# Exploring minibinder mutations against a DUF1987 protein

The target is a DUF1987 domain-containing protein from Crocinitomix. Its binding site consists mostly of loops, rich in acidic side chains and dotted with hydrophobic and basic ones.

Target sequence: MDVITEGSKRTPKIRADFDDGIIEISGISLPENAYDYFLPLHELLDNYITNPRERTTLNFKMEYLNTGSALSVRNLILKLNNKLPKGTLDVNWFYELDDIDILETGQELASLFDNCTFQYIEVDEF

Starting binder sequence: NEEEEDEREFERRKRRYQRRRRRYAQYYLEMKEETDDEEELEEIDEFYMEKMQRLAEQLEERYQEYLERKAEYRNQ

Here is the predicted structure of the unmutated complex.
């Protein structure tokens, strides 16, 4: 997995293995401009979707998302949902036990998409 | 028995809450050290206050569920 964006205390780490079709986003997301923060990944995905792997896996290991970040995550999933071949996108939404806010955010996102398999994966702690 | 297991489960959730509260307090301190910008500091303050409130509310919900189950055992 290569690091696309290292992140900080308040911005998520973004890693990808495009040869295996795996993208992972983790941490706390409070960027000043979420659109700008996620733009490098969007640009790499625009290239990836022209020749995608048989399966694409998108892993979210978020500890916190501000409103702008939640919109950016929605747009990221939307791009893959709309551009990938039918039935080839897996979204793994990780959440810490008892963190109902993160779980419910994932459930709300999943309700918007019709071309992906959304799984909710509970962990004790990240 | 189920009552004893529920009590142990709630104690585990309480310890988890305490660890998470400490974790986010540490994040808060570290985030504030990284910036002097007033707008960023306000966002960090809002994040911290909202998260602390939500953690407390979530534990309170689990505690009420535990008390309800405990009351049910006494009625059996």
């Amino acid at each position: 997995m290569d690091v696309i964006t290292e992140g900080s205390k308040r911005t998520p780490k973004i890693r990808a293995d495009f040869d295996d079709g795996i993208i992972e986003i983790s941490g706390i997301s409070l960027p000043e401009n979420a659109y700008d923060y996620f733009l490098p990944l969007h640009e790499l995905l625009d290239n990836y979707i022209t020749n995608p792997r048989e399966r694409t896996t998108l892993n979210f290991k978020m500890e916190y998302l501000n409103t702008g970040s939640a919109l950016s995550v929605r747009n990221l999933i939307l791009k893959l949902n709309n551009k990938l071949p039918k039935g080839t996108l897996d979204v793994n939404w990780f959440y810490e036990l008892d963190d109902i806010d993160i779980l419910e955010t994932g459930q709300e996102l999943a309700s918007l998409f019709d071309n992906c398999t959304f799984q909710y994966i509970e962990v004790d702690e990240f | 028995n189920e009552e004893e297991e529920d009590e142990r489960e709630f104690e585990r959730r309480k310890r988890r809450y305490q660890r998470r509260r400490r974790r986010y307090a540490q994040y808060y301190l570290e985030m504030k050290e990284e910036t002097d910008d007033e707008e960023e500091l306000e966002e960090i303050d809002e994040f911290y206050m909202e998260k602390m409130q939500r953690l407390a509310e979530q534990l309170e919900e689990r505690y009420q569920e535990y008390l309800e189950r405990k009351a049910e055992y006494r009625n059996q």

The 76-residue binder lays two helices across the site. Helix 1 offers arginines to the target's E63, E96, D98 and E125, while helix 2 runs from the target's R10 past Y64 to D101. All structures and binding outcomes here are computed, and none has been measured.

Each mutant is built on, and compared with, the best design so far: the incumbent. Mutations always refer to binder residues.

## Q58→I

Is Q58→I worth making?

Result: Probably, yes; a gain in binding is predicted. On helix 2, glutamine only grazes target residues D98 to D101, whereas isoleucine settles against I100. Pairing two hydrophobic side chains likely shields both from water. This mutant becomes the incumbent.

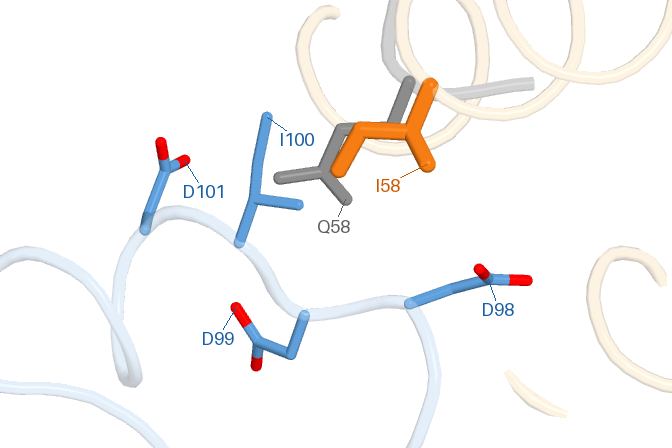
Q58→I beside target D98, D99, I100 and D101, with the old side chain gray, the new one orange and target residues blue. These views use one predicted model apiece and draw its polar contacts as dashes; some don't hold up in repeat predictions, and the text doesn't count them.

## Y27→H

How does Y27→H affect the bound state?

Result: It is predicted to be strongly destabilised. The helix 1 tyrosine lies against target I28 and E63 and hydrogen-bonds to E63. Histidine keeps only I28, and the binder's neighbouring Y24 and M31 also lose contacts. The smaller ring probably cannot span this patch.

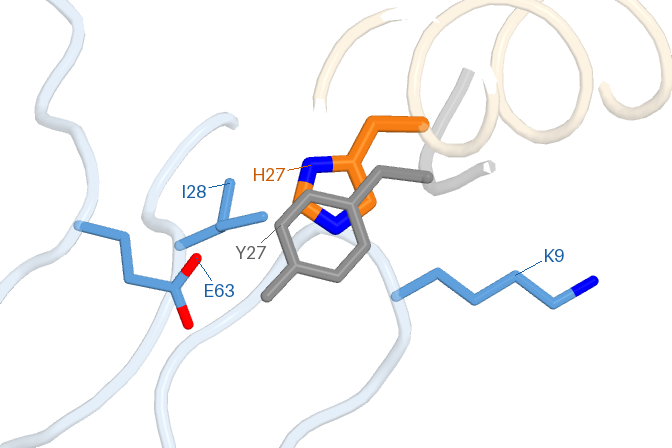
Y27→H near target K9, I28 and E63.

## R54→N

Does R54→N make the binder less sticky?

Result: Yes, it is predicted to be less sticky. The helix 2 salt bridge to target D101 becomes a neutral hydrogen bond, plausibly a weaker hold on an acidic surface. Some helix 1 contacts also slip.

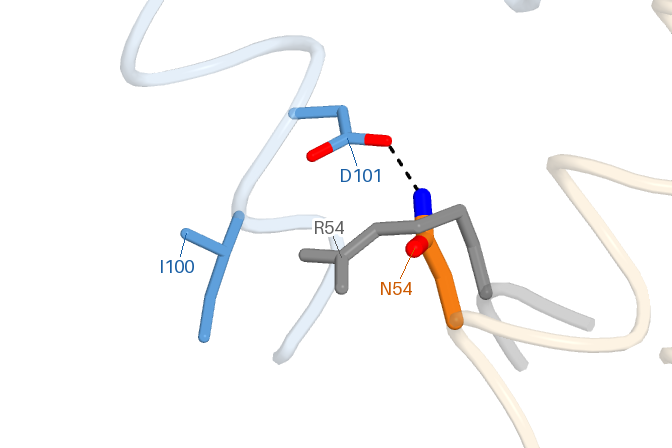
R54→N near target I100 and D101.

## N75→A

Does N75→A make a better binder?

Result: No difference is predicted. This position lies in the binder's tail, where neither side chain steadily touches the target. The incumbent stays.

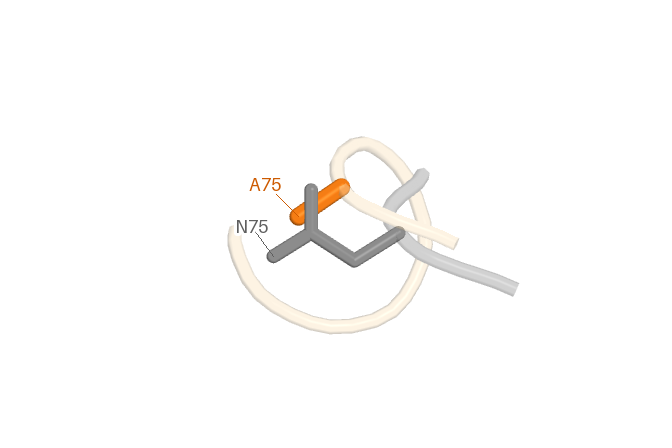
N75→A, with no target residue close enough to draw.

## R54→Q

Is there anything to gain from R54→Q?

Result: Probably not; predicted binding falls sharply. Glutamine lacks the charge that pairs arginine with target D101. The mutant cannot be placed reliably on the target, so its contacts are unknown, as is why it fares worse than asparagine.

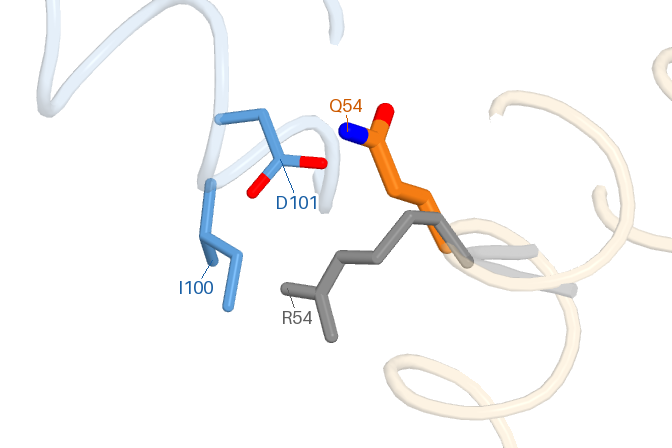
R54→Q laid onto the incumbent's pose, near target I100 and D101.

## E40→M

What does E40→M do to the bound state?

Result: The modelled stability is essentially unaltered. On helix 2, glutamate forms a salt bridge with target R10 but sits uncomfortably near E32. Methionine gives up both attraction and repulsion and nestles against R10, L30 and E32. The effects may cancel, and the mutation is not kept.

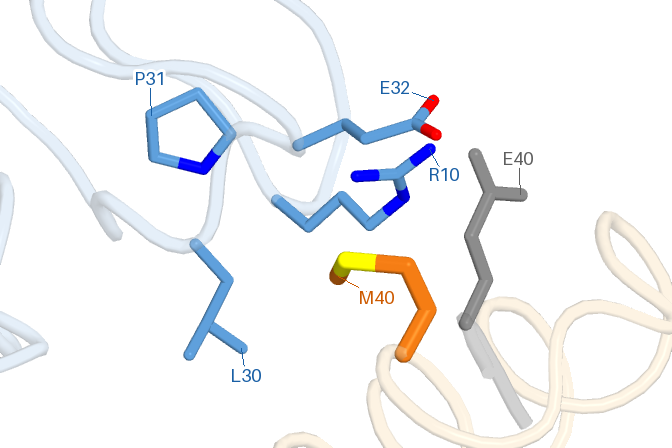
E40→M near target R10, L30, P31 and E32.

## E50→P

With E50→P, does the binder lose stickiness?

Result: No, it is expected to be about equally sticky. The hydrogen bond to target Y64 disappears, suggesting it contributes little. Proline tends to disrupt helices, though no net penalty shows here in helix 2.

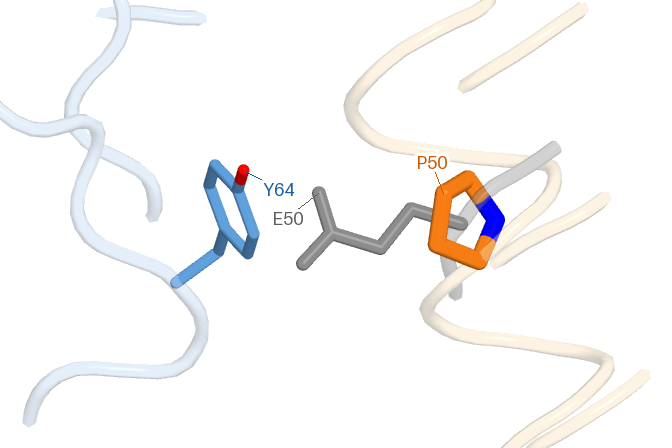
E50→P near target Y64.

## R20→A/Y27→R/L55→I

Does R20→A/Y27→R/L55→I improve the binder?

Result: No, it is predicted to be much worse. Alanine removes R20's hydrogen bonds to the backbone of target L97 and D124. R27 still touches target I28 and forms a salt bridge with E63, but loses the aromatic ring. Position 55 has no steady contact either way. The two helix 1 changes are the likely causes, though their effects cannot be separated.

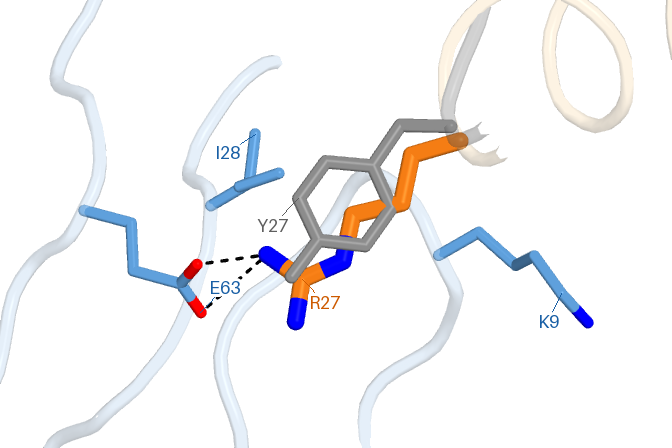
Y27→R near target K9, I28 and E63.

## R12→H/R16→L/Q18→K

Is R12→H/R16→L/Q18→K worth it?

Result: Probably, yes; binding is predicted to rise. All three sit on helix 1. H12 hydrogen-bonds to target D124, where R12 had no steady partner. L16 gives up the salt bridge R16 makes with D124 in the incumbent, and rests against L97 and D124. Position 18 stays clear of the target.

Leucine may suit the hydrophobic L97 better, but no single mutation can take the credit. All three join I58 in the new incumbent.

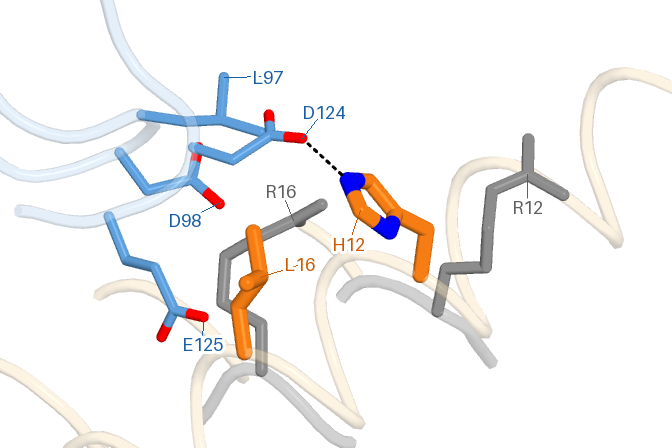
R16→L and R12→H near target L97, D98, D124 and E125.

## E46→K

How does the bound state respond to E46→K?

Result: It is predicted to be unaltered. Neither residue at this helix 2 position engages the target, so adding positive charge without a partner seems to achieve little.

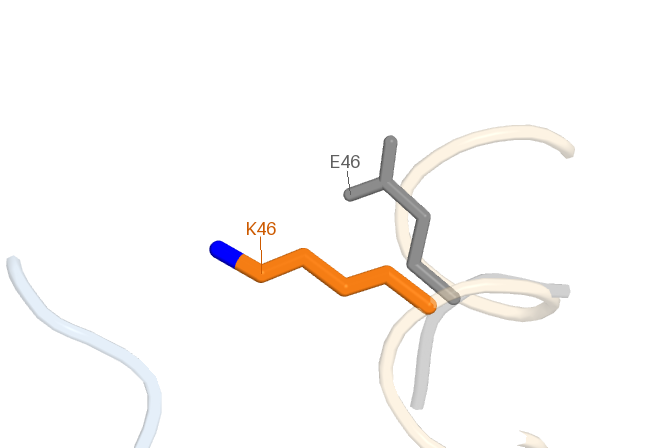
E46→K, with no target residue close enough to draw.

## Y17→A/E43→A/R54→N

Is the Y17→A/E43→A/R54→N mutant less sticky?

Result: No, its predicted stickiness is about the same. Position 17 has no steady contact before or after. On helix 2, A43 loses glutamate's salt bridge to target R10 and hydrogen bond to N66, and only brushes L30. N54 again hydrogen-bonds to target D101 in place of the salt bridge.

R54→N alone hurt the earlier incumbent, so its cost seems to depend on context. The contacts do not explain why.

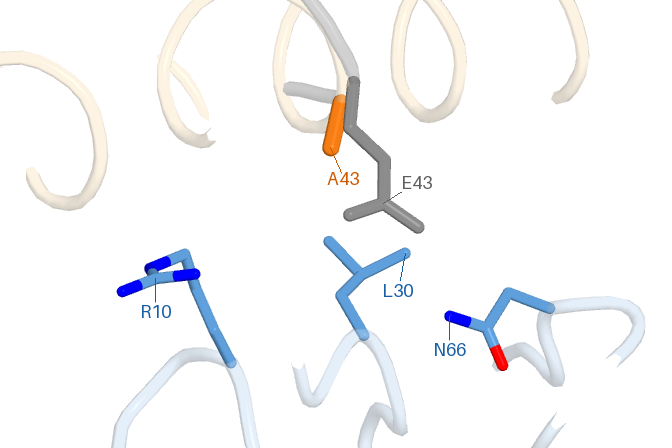
E43→A near target R10, L30 and N66.

## F47→M

Is the binder better with F47→M?

Result: No, it is expected to perform similarly. The helix 2 phenylalanine covers target I28, L30 and Y64. Methionine retains L30 and Y64, while the binder's Y24 picks up I28. A flexible hydrophobic chain apparently can stand in for the ring.

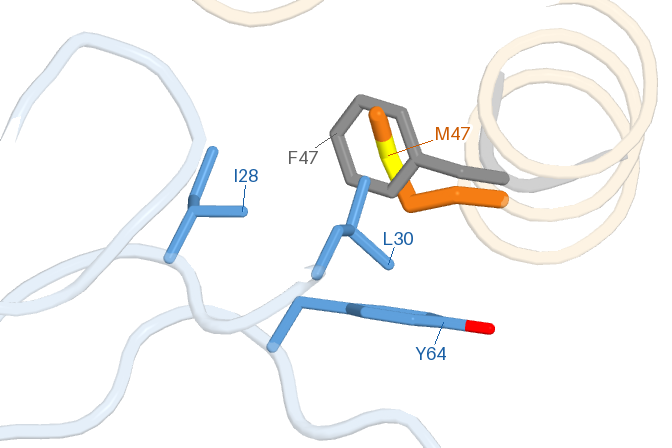
F47→M near target I28, L30 and Y64.

## R22→K

Would R22→K pay off?

Result: Not for binding; no change is expected. The swap preserves the charge at a helix 1 position with no steady target contact.

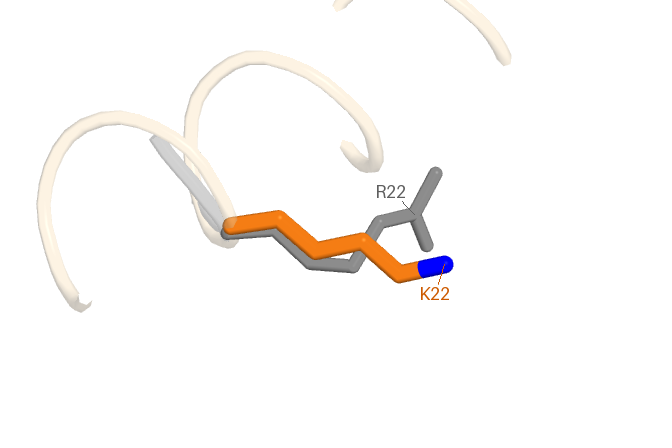
R22→K, with no target residue close enough to draw.

## E50→D/Q53→K/L55→I

What is the impact of E50→D/Q53→K/L55→I on the bound state?

Result: Its computed stability hardly changes. The shorter aspartate still hydrogen-bonds to target Y64, and positions 53 and 55, also on helix 2, remain out of steady contact. The incumbent stays.

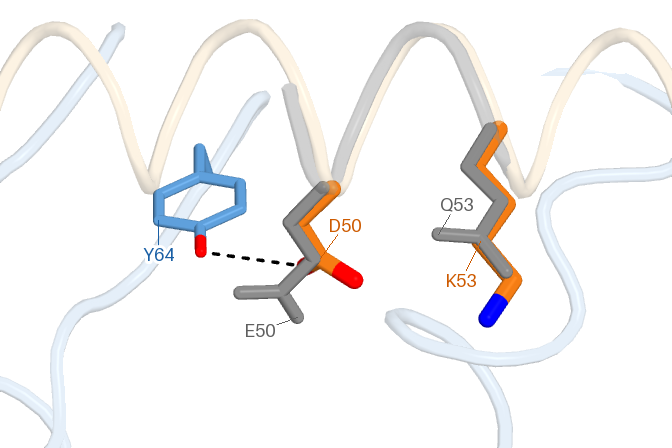
E50→D and Q53→K near target Y64.

## E43→A/E50→D/I58→M

Does E43→A/E50→D/I58→M reduce stickiness?

Result: Yes, a weaker hold is predicted. A43 again loses its links to target R10 and N66, and D50 keeps the bond to Y64. M58 touches target D98, as isoleucine does in the incumbent, but loses I100. Since the first two mutations were tolerated in other combinations, the lost I100 contact is the leading suspect, though it is not tested alone.

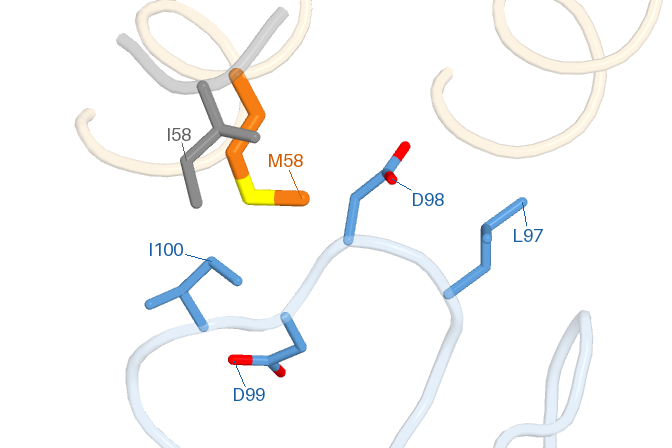
I58→M near target L97, D98, D99 and I100.

## I58→H

Does I58→H make this a better binder?

Result: No, it is predicted to be about as good. Histidine lets go of target D98 but stays against I100 and adds a hydrogen bond to D101. Reaching I100 may therefore matter more than being purely hydrophobic. I58 is retained.

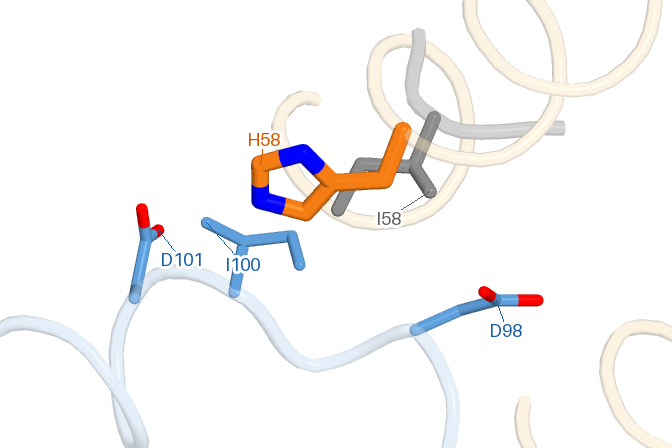
I58→H near target D98, I100 and D101.

## The final design

The best design carries R12→H/R16→L/Q18→K/Q58→I. It is predicted to bind far better than the starting binder, with a confidently modelled interface.

Final binder sequence: NEEEEDEREFEHRKRLYKRRRRRYAQYYLEMKEETDDEEELEEIDEFYMEKMQRLAEILEERYQEYLERKAEYRNQ

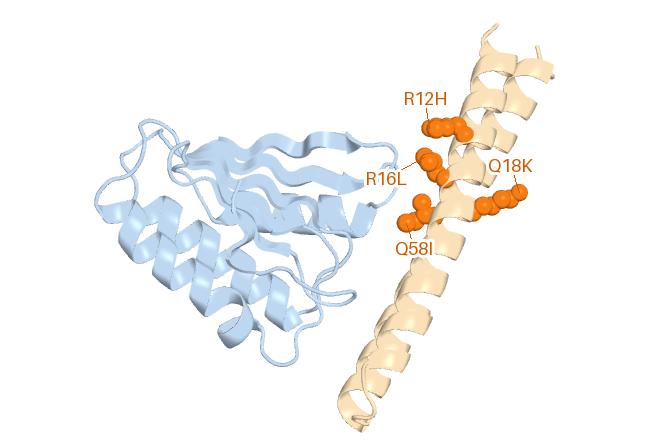
The final complex, with the target pale blue, the binder pale orange and side chains changed from the start shown as orange spheres.

## What this target wants

The predictions favor a binder that covers the hydrophobic spots while pairing with the acids around them. Position 58 needs a side chain that lies against target I100, such as isoleucine or histidine. Position 27 prefers tyrosine, spanning target I28 and E63. Position 47 accepts phenylalanine or methionine over target L30 and Y64. H12 and L16, by target D124 and L97, are favored as a set with K18.

Arginine is the safest choice at 54, opposite target D101, and at 20, where it reaches target E96 and the nearby backbone, although R20 is never changed alone. The binder's R13, R19, R23, K51 and R62 supply further salt bridges, and M31 covers target I28 and L30, but none is tested by mutation.

Positions 40 and 50 look tolerant, and the changes tried away from the interface, at 22, 46 and 75, bring no predicted gain. The models argue against replacing Y27, neutralising R54, stripping R20 of its side chain, or losing touch with the target's I100.